The target is the bacterial phosphoribosylformylglycinamidine synthase subunit PurS.

Target sequence: MTKVQIVVTVRKGTLDPEARTIRRALRKSGADIDDLKVGKWFEVEFPNLNKEEALKEAEKIAKNVLSNPVVHQCIIKES

Starting nanobody, numbered sequentially rather than by an antibody scheme: QVQLVESGGGLVQAGGSLRLSCAASGRTISDLSVGWFRQAQGKEREFVATINPGTGSTYYTNSVKGRFTISRDDATNTVYLQMNSLKPEDTAIYYCAATDRLIVGTHADADLFDYWGQGTQVTVSS

Modelled complex:
């Protein structure tokens, strides 16, 4: 079994109202922050793929299913 | 602790070709995601291309797809950007960048990359 983590965030320059709302709340509470990004974390389990095969499949899933290249960027982490 | 040094920039006429080189030291280039960014005057750095560690999956921004090719030579620890069919809008400072993160898709923000070269100027005249 191979687990692969995928993180999908909104690209710089794309409006993200959720991130904006949370940034306001953090600054109002006194947090000294420059910026905040919001994204989704996915963990995909591959019962029958080795590490190399799982990374290739995760790249396809991230690109084709989990993200929209107009608004998102993706990174993959091995587990 | 990786140093990146770009070379190969210059002046070229539209329709021409250039090959940029990014020589790395301190780490094995095939263990990193290595990419090219470019910055035109008055603009922010924009993603051009990446090559991922190991298998060498490549991704390109849409405006260079079919014209630019990123490649890696493990023997010389160097990444290349072959730029064909150059247009005046390709004029920019080109930066080599690297990260331990595995990048997927036609875009990556510059802040995902930890190591940066000094940049090399590419000027495409009409």
């Amino acid at each position: 079994m191979t687990k692969v983590q995928i993180v999908v965030t909104v690209r710089k320059g794309t409006l993200d109202p959720e991130a904006r709302t949370i940034r306001r709340a953090l600054r109002k509470s006194g947090a000294d922050i420059d910026d905040l990004k919001v994204g989704k974390w996915f963990e995909v389990e591959f019962p029958n793929l080795n590490k190399e095969e799982a990374l290739k499949e995760a790249e396809k899933i991230a690109k084709n299913v989990l993200s929209n290249p107009v608004v998102h960027q993706c990174i993959i982490k091995e587990s | 602790q990786v140093q990146l040094v770009e070379s190969g920039g210059g002046l070229v006429q539209a329709g021409g070709s250039l090959r940029l080189s990014c020589a790395a030291s301190g780490r094995t280039i095939s263990d990193l995601s290595v990419g090219w960014f470019r910055q035109a005057q008055g603009k922010e750095r924009e993603f051009v291309a990446t090559i991922n560690p190991g298998t060498g999956s490549t991704y390109y921004t849409n405006s260079v797809k079919g014209r630019f090719t990123i490649s890696r030579d493990d023997a010389t620890n160097t990444v290349y950007l072959q730029m064909n069919s150059l247009k005046p809008e390709d004029t920019a400072i080109y930066y080599c960048a690297a990260t331990d993160r595995l990048i997927v898709g036609t875009h990556a923000d510059a802040d995902l990359f930890d190591y940066w070269g000094q940049g090399t100027q590419v000027t495409v005249s009409s």

All structures and binding effects described here are computed, and none has been measured.

## Trial 1

Problem. What is the expected effect of p.Leu102Pro and p.Asp109Gly, both in CDR3, on the starting nanobody's binding?

Solution. They are expected to diminish binding, so the starting nanobody remains the parent sequence, the best design so far. Leu102 packs against target Glu59 and Ile76 and forms a backbone hydrogen bond with Ile76. Asp109 hydrogen-bonds to target Lys12 and Gln73 and forms a salt bridge with Lys37. The variant has no reliable pose. Proline lacks a backbone NH and glycine lacks a side chain, so either could be responsible.

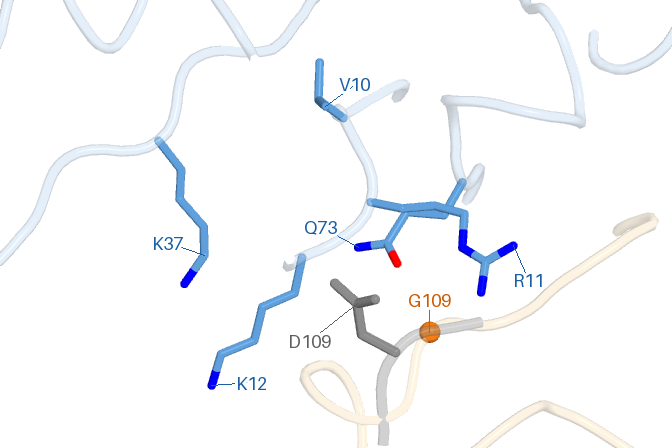
Position 109 in p.Asp109Gly near target Lys12, Lys37 and Gln73, with the old side chain gray, the new residue orange and the target blue. Each close-up shows one of several predicted models, with close polar atoms joined by dashes; a bond that most other predictions lack is treated as absent in the text.

## Trial 2

Problem. Characterise the predicted binding outcome of p.Gly105Ser and p.Asp109Gln in CDR3.

Solution. Predicted binding improves, and this becomes the parent sequence. Ser105 packs against target Gln73, where glycine had no steady contact. Gln109 keeps the packing on Lys12 and its backbone hydrogen bond to Gln73, although both binder salt bridges to Lys37, from positions 109 and 111, disappear. Binder Val104 trades Ile76 for Cys74, and Leu112 reaches Ile75. The salt bridges appear dispensable, but neither substitution can be credited alone.

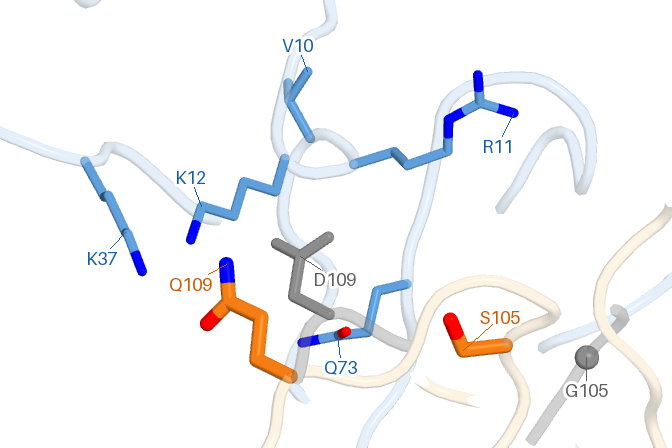
p.Gly105Ser and p.Asp109Gln beside target Lys12, Lys37 and Gln73.

## Trial 3

Problem. Following p.Ser57Tyr in CDR2, how does predicted binding compare with that of the parent sequence?

Solution. The variant is predicted to bind worse and is set aside. Ser57 hydrogen-bonds to Glu59 on the target's helix, whereas tyrosine only packs against it. New contacts from binder Val104 and Thr106 to target Pro69 do not compensate. A ring is probably a poor replacement for a short hydroxyl beside this carboxylate.

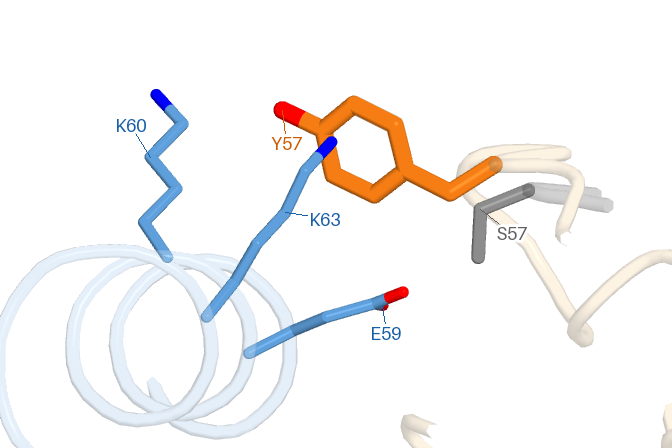
p.Ser57Tyr near target Glu59, Lys60 and Lys63.

## Trial 4

Problem. Imagine the parent sequence with p.Ser105Met and p.Leu112Val in CDR3. How would its modelled affinity compare?

Solution. Modelled affinity is far lower, and the parent sequence stays. Ser105 and Leu112 both rest on Gln73 of the target's strand, and Leu112 also meets Ile75. With one lengthened and the other shortened, no convincing complex forms. Crowding at 105 and lost packing at 112 are both candidate explanations.

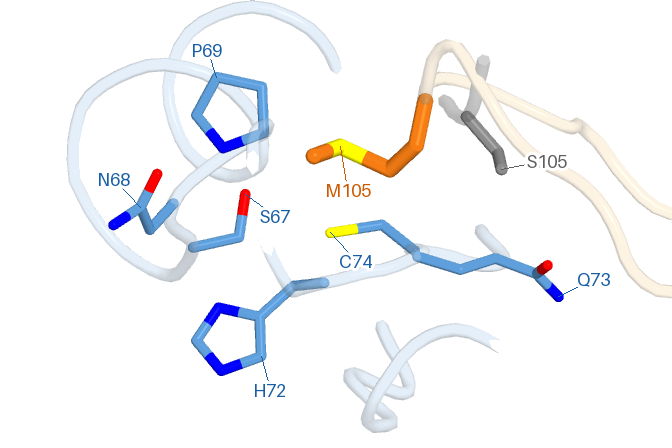
p.Ser105Met near target Pro69, His72, Gln73 and Cys74.

## Trial 5

Problem. What effect are p.Val104Ile and p.Ser105Gly in CDR3 expected to have on binding?

Solution. They are expected to diminish it sharply and are not kept. Val104 packs against target Glu59, Lys63 and Cys74 while pairing its backbone with Cys74, and Ser105 touches Gln73. The variant cannot be placed with confidence. The starting nanobody docks with Gly105, so suspicion leans toward isoleucine's extra carbon between helix and strand, though it is not tested alone.

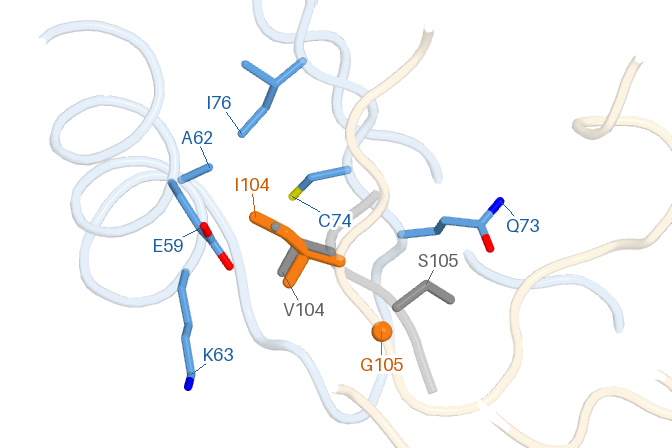
p.Val104Ile and p.Ser105Gly beside target Glu59, Lys63, Gln73 and Cys74.

## Trial 6

Problem. Describe the computed binding outcome of p.Thr55Tyr and p.Tyr59Lys in CDR2.

Solution. Computed binding is severely impaired, leaving the parent sequence unchanged. Binder Thr55 packs against target Lys56, and binder Tyr59 hydrogen-bonds to target Glu59. The variant's position is uncertain. Lysine could in principle pair with glutamate, but the lost hydroxyl, the added bulk at 55, or both may outweigh that attraction.

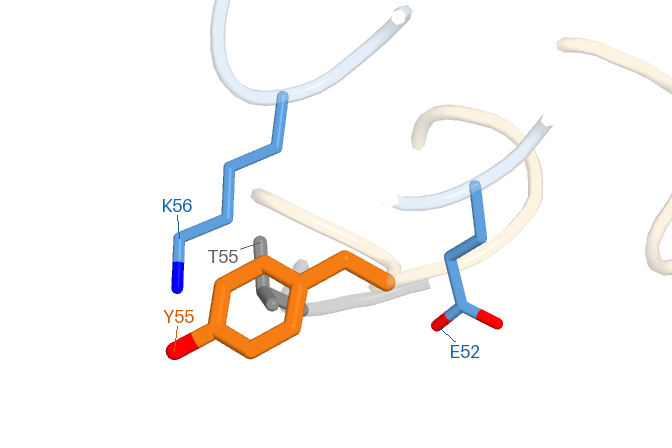
p.Thr55Tyr near target Glu52 and Lys56.

## Trial 7

Problem. With p.Ser105Tyr and p.Leu112Tyr in CDR3, how is the binder predicted to compare with the parent sequence?

Solution. It is predicted to bind far worse and is dropped. Serine's contact with target Gln73 and leucine's with Gln73 and Ile75 give way to a model with no settled arrangement. Two aromatic rings may be more than this face of the strand can accommodate.

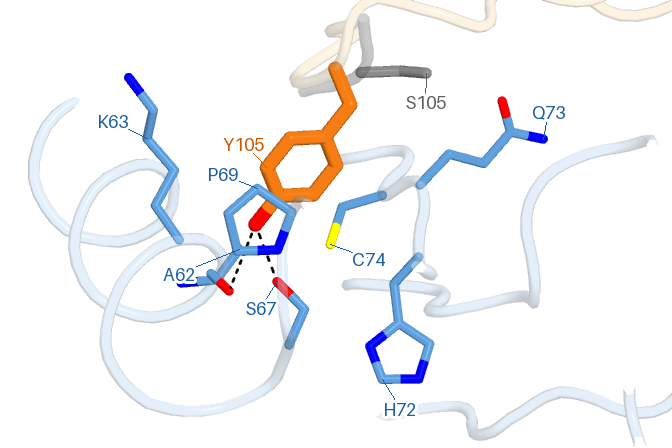
p.Ser105Tyr near target Lys63, Pro69, His72 and Gln73.

## Trial 8

Problem. Suppose a binder differs from the parent sequence only by p.Ala108Asp in CDR3. How would its predicted affinity compare?

Solution. Predicted affinity is much lower, and alanine stays. Ala108 only grazes target Gln73, yet aspartate leaves no dependable pose. So light a contact does not explain the result. The larger, charged side chain may disturb the loop's shape.

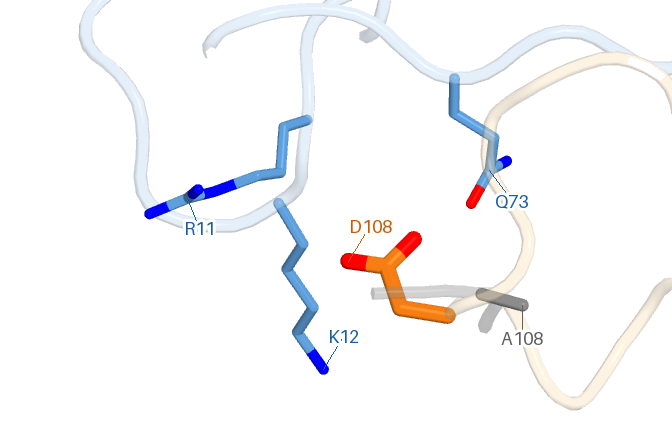
p.Ala108Asp, overlaid on the parent sequence's pose, near target Arg11, Lys12 and Gln73.

## Trial 9

Problem. In brief, how are p.Ser57Leu and p.Tyr59Arg in CDR2 expected to affect binding?

Solution. They are expected to weaken it greatly and are discarded. Binder Ser57 and Tyr59 each hydrogen-bond to target Glu59, and the variant without them finds no credible placement. Leucine cannot make that side-chain bond, and arginine's charge does not rescue the pair. This part of the helix seems to favor well-placed hydroxyls.

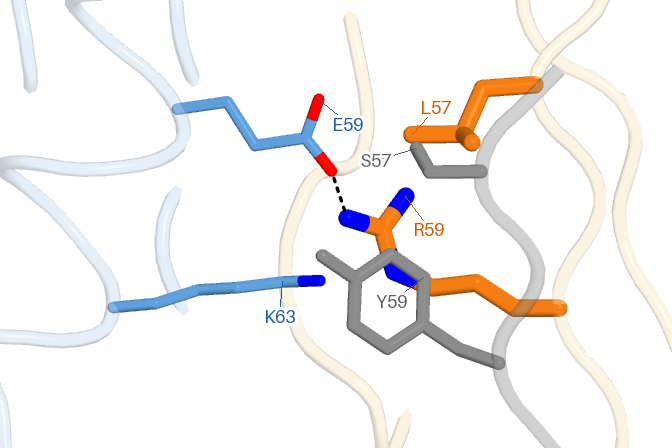
p.Ser57Leu and p.Tyr59Arg beside target Glu59 and Lys63.

## Trial 10

Problem. Characterise the modelled binding outcome of p.Leu112Val alone.

Solution. Modelled binding improves, giving a new parent sequence. Valine keeps leucine's contact with target Ile75 but releases Gln73. Elsewhere, binder Val104 packs against Pro69 and Thr106 gains a backbone hydrogen bond with it. The shorter hydrophobic side chain may let CDR3 settle more comfortably. This also points to Met105 as the likely difficulty in trial 4.

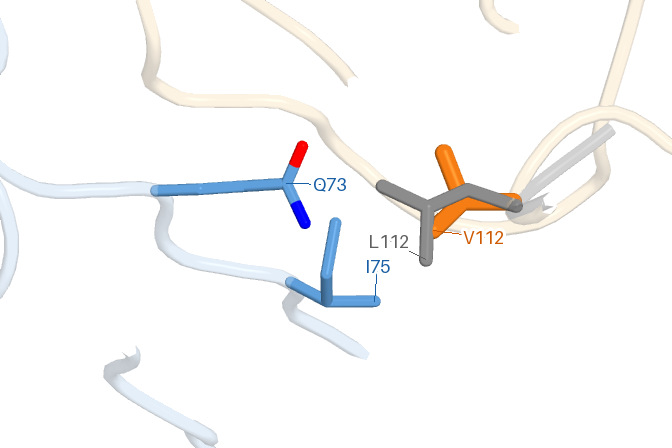
p.Leu112Val beside target Gln73 and Ile75.

## Trial 11

Problem. Following p.Tyr59Thr in CDR2 and p.Ala108Thr in CDR3, how does predicted binding compare with that of the parent sequence?

Solution. Predicted binding is far worse, and neither is retained. Binder Tyr59 hydrogen-bonds to target Glu59 and Ala108 brushes Gln73, but the variant has no well-defined docking. Threonine may be too short to reach the glutamate from 59, too bulky at 108, or both.

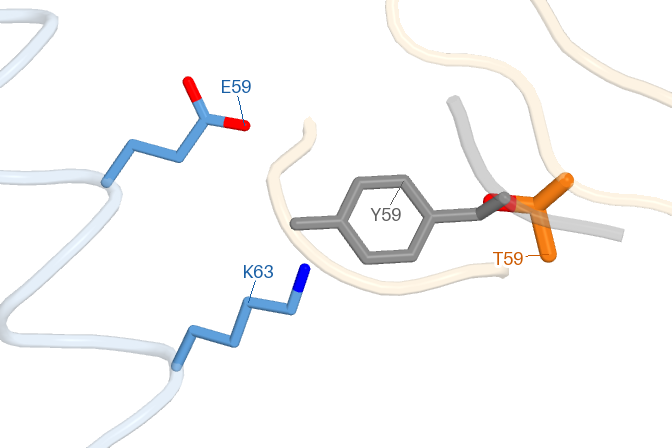
p.Tyr59Thr near target Glu59 and Lys63.

## Trial 12

Problem. Imagine the parent sequence with p.Ser57Thr in CDR2 and p.Gln109Tyr in CDR3. How would its computed affinity compare?

Solution. Computed affinity is far lower, so the parent sequence stands. Thr57 preserves serine's hydrogen bond to target Glu59 and adds packing. Tyr109 gives up glutamine's packing on Gln73 but keeps the backbone bond to it. It also hydrogen-bonds to the backbone of target Val10, Arg11 and Lys12 and packs against Arg11, Lys12 and Lys37. These contacts do not explain the loss, a reminder that a busier interface need not be a better one.

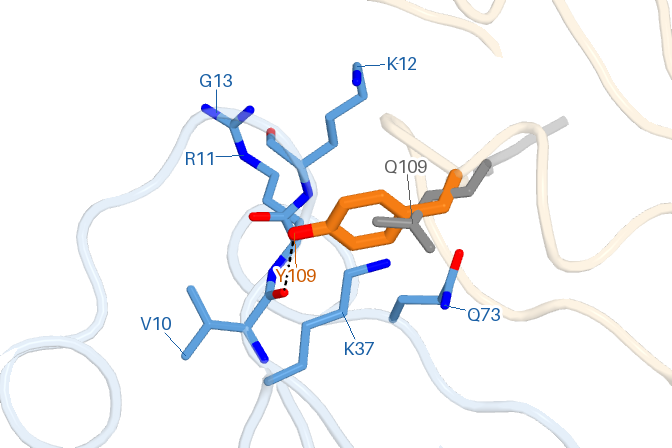
p.Gln109Tyr beside target Val10, Arg11, Lys12, Lys37 and Gln73.

## Trial 13

Problem. What is the expected effect of p.Arg101Val and p.Ile103Val in CDR3 on binding?

Solution. They are expected to enhance binding, and the variant becomes the parent sequence. Val101 packs against target Ile75 and Lys77, as arginine did. Ile103 skims Cys74 and Ile75, Val103 skims only Cys74, and binder Val104 loses its packing on Cys74. Removing a positive charge beside Lys77 may help, as may valine's preference for an extended backbone, but the two contributions cannot be separated.

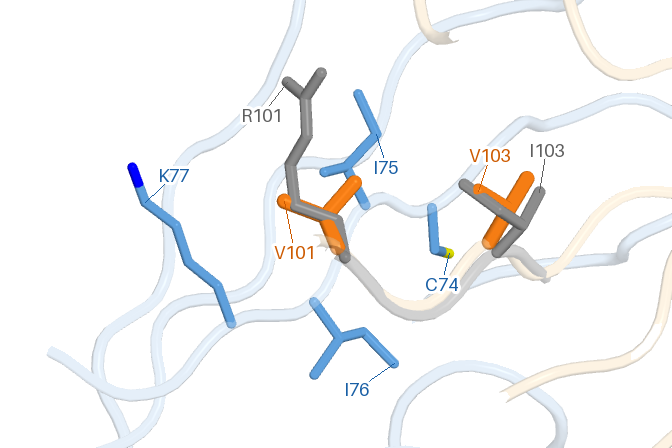
p.Arg101Val and p.Ile103Val along target Cys74, Ile75, Ile76 and Lys77.

## Trial 14

Problem. Give the predicted binding outcome of p.Ser105Arg and p.His107Tyr in CDR3.

Solution. Predicted binding is badly impaired, and the pair is rejected. Ser105 rests on target Gln73, while His107 hydrogen-bonds to and packs against Arg11 in a target loop. No trustworthy pose emerges for the variant. Arginine repeats the pattern of methionine and tyrosine at 105, suggesting limited room, although Tyr107 may contribute.

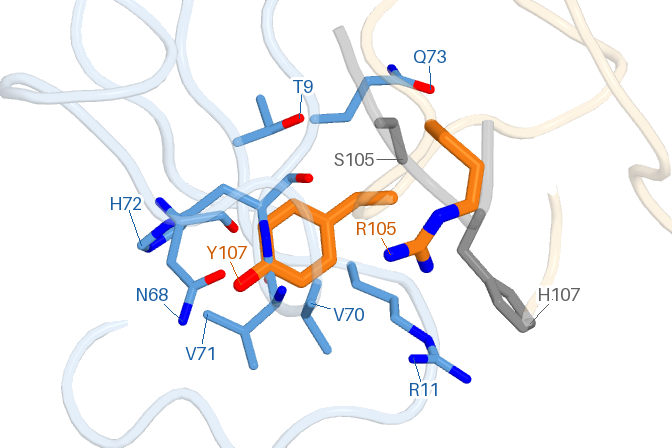
p.Ser105Arg and p.His107Tyr, overlaid on the parent sequence's pose, near target Arg11, His72 and Gln73.

## Trial 15

Problem. After p.Thr106Asp and p.His107Asn in CDR3, how is the binder predicted to compare with the parent sequence?

Solution. It is predicted to bind worse and is not carried forward. Asp106 keeps the backbone pairing with target Pro69 but replaces threonine's side-chain hydrogen bond to that backbone with packing. Asn107 touches Arg11 without histidine's hydrogen bond. Binder Ser105 gains a bond to the backbone of His72, which apparently does not offset these losses.

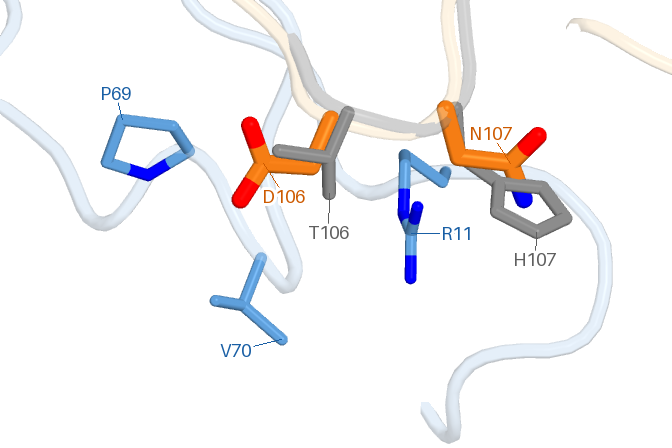
p.Thr106Asp and p.His107Asn beside target Arg11, Pro69 and Val70.

## Trial 16

Problem. Consider the parent sequence with p.Gly54Ile in CDR2 and p.His107Asn in CDR3. How would its modelled affinity compare?

Solution. Modelled affinity is much lower, and the parent sequence is kept. Gly54 has no lasting target contact, His107 engages target Arg11, and the variant lacks a reliable binding position. Since Asn107 still allows docking in trial 15, Ile54 is the stronger suspect.

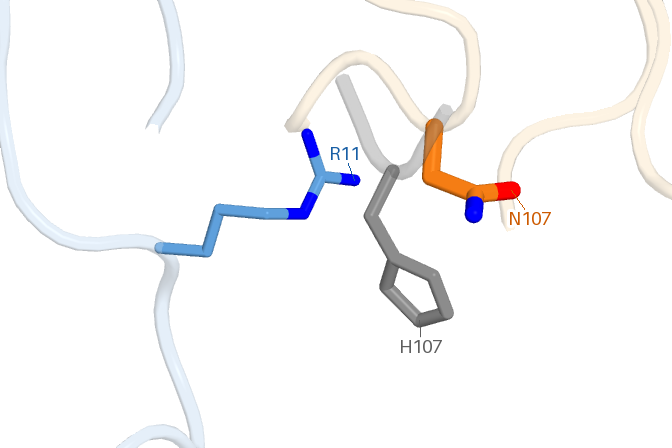
p.His107Asn beside target Arg11.

## Trial 17

Problem. How are p.Val101Glu and p.Leu102Trp in CDR3 expected to affect binding?

Solution. They are expected to diminish it and are left out. Glu101 retains the packing on target Ile75 and Lys77 and adds a salt bridge to Lys77. Trp102 keeps leucine's contacts with Leu55, Glu59 and Ile76, including the backbone bond, and also reaches Lys56. The contacts alone do not account for the decline. Charge beside Ile75 or bulk between helix and strand may carry a cost.

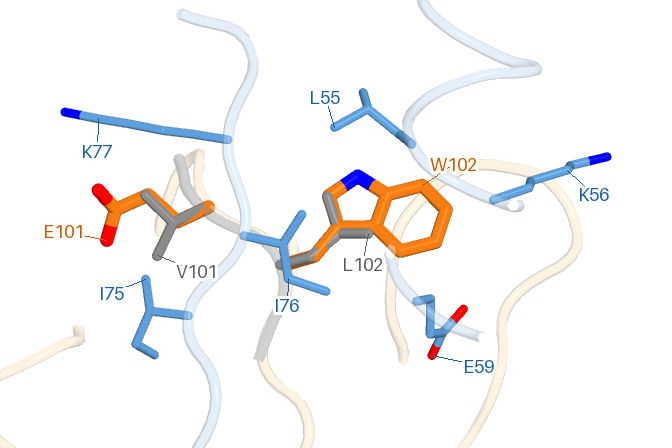
p.Val101Glu and p.Leu102Trp beside target Leu55, Lys56, Glu59 and Ile75 to Lys77.

## Trial 18

Problem. Characterise the computed binding outcome of p.Gly54Ile alone.

Solution. Computed binding is severely impaired, so glycine stays. Although Gly54 makes no steady contact, isoleucine prevents a confident placement and is enough to account for trial 16. CDR2 may need a backbone turn that glycine permits, or there may be no room for a branched side chain.

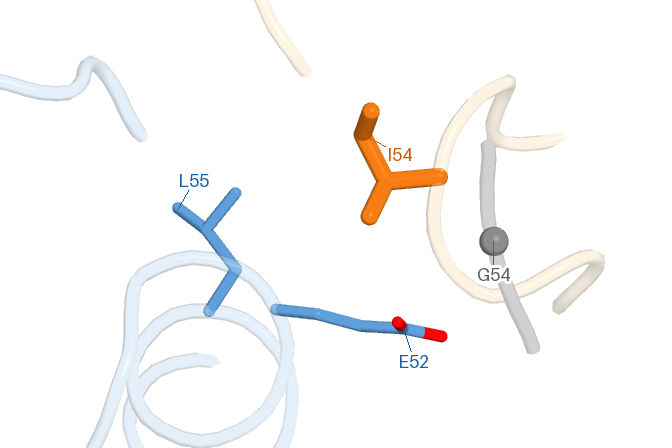
p.Gly54Ile near target Glu52 and Leu55.

## What the predictions favor

The best design is the parent sequence from trial 13, carrying p.Arg101Val, p.Ile103Val, p.Gly105Ser, p.Asp109Gln and p.Leu112Val. It is predicted to bind far better than the starting nanobody, with moderate confidence in the modelled interface.

Final sequence: QVQLVESGGGLVQAGGSLRLSCAASGRTISDLSVGWFRQAQGKEREFVATINPGTGSTYYTNSVKGRFTISRDDATNTVYLQMNSLKPEDTAIYYCAATDVLVVSTHAQADVFDYWGQGTQVTVSS

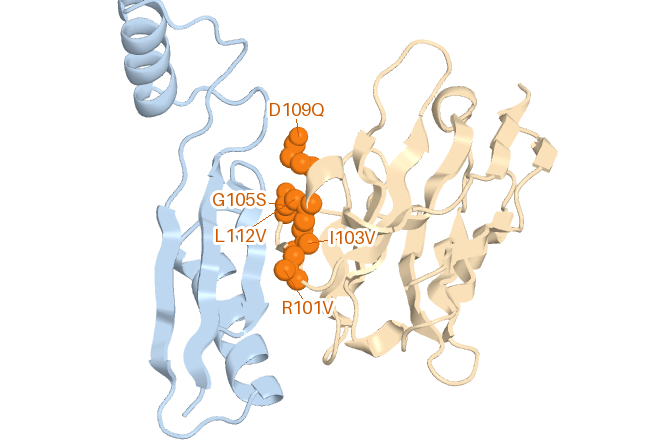
The final complex, with the target pale blue, the binder pale orange and the side chains that differ from the start as orange spheres.

The predictions favor a CDR3 that pairs its backbone with the target's strand and neighbouring loop: Leu102 with Ile76, Val104 with Cys74, and Thr106 with Pro69. Modest hydrophobic side chains suit this surface, with Leu102 and Val104 reaching the helix and Val101 and Val112 covering target Ile75. Polar binder residues complete the contact: Ser105 and Gln109 at target Gln73, and His107 at Arg11.

On the helix, the models favor neutral hydrogen-bond donors around target Glu59, supplied by binder Asn52, Ser57 and Tyr59, with Thr55 against Lys56. Binder Gly54 and Ala108 are best left small despite having little or no contact.

Single substitutions argue against isoleucine at 54, tyrosine at 57 and aspartate at 108. Paired ones suggest, less firmly, avoiding large side chains at 105, enlargement at 102 or 104, and replacement of Tyr59 or His107. Added salt bridges and extra contacts are no guarantee of better predicted binding, and this target appears to favor compact side chains that preserve the backbone pairing and the hydrogen bonds to its Glu59.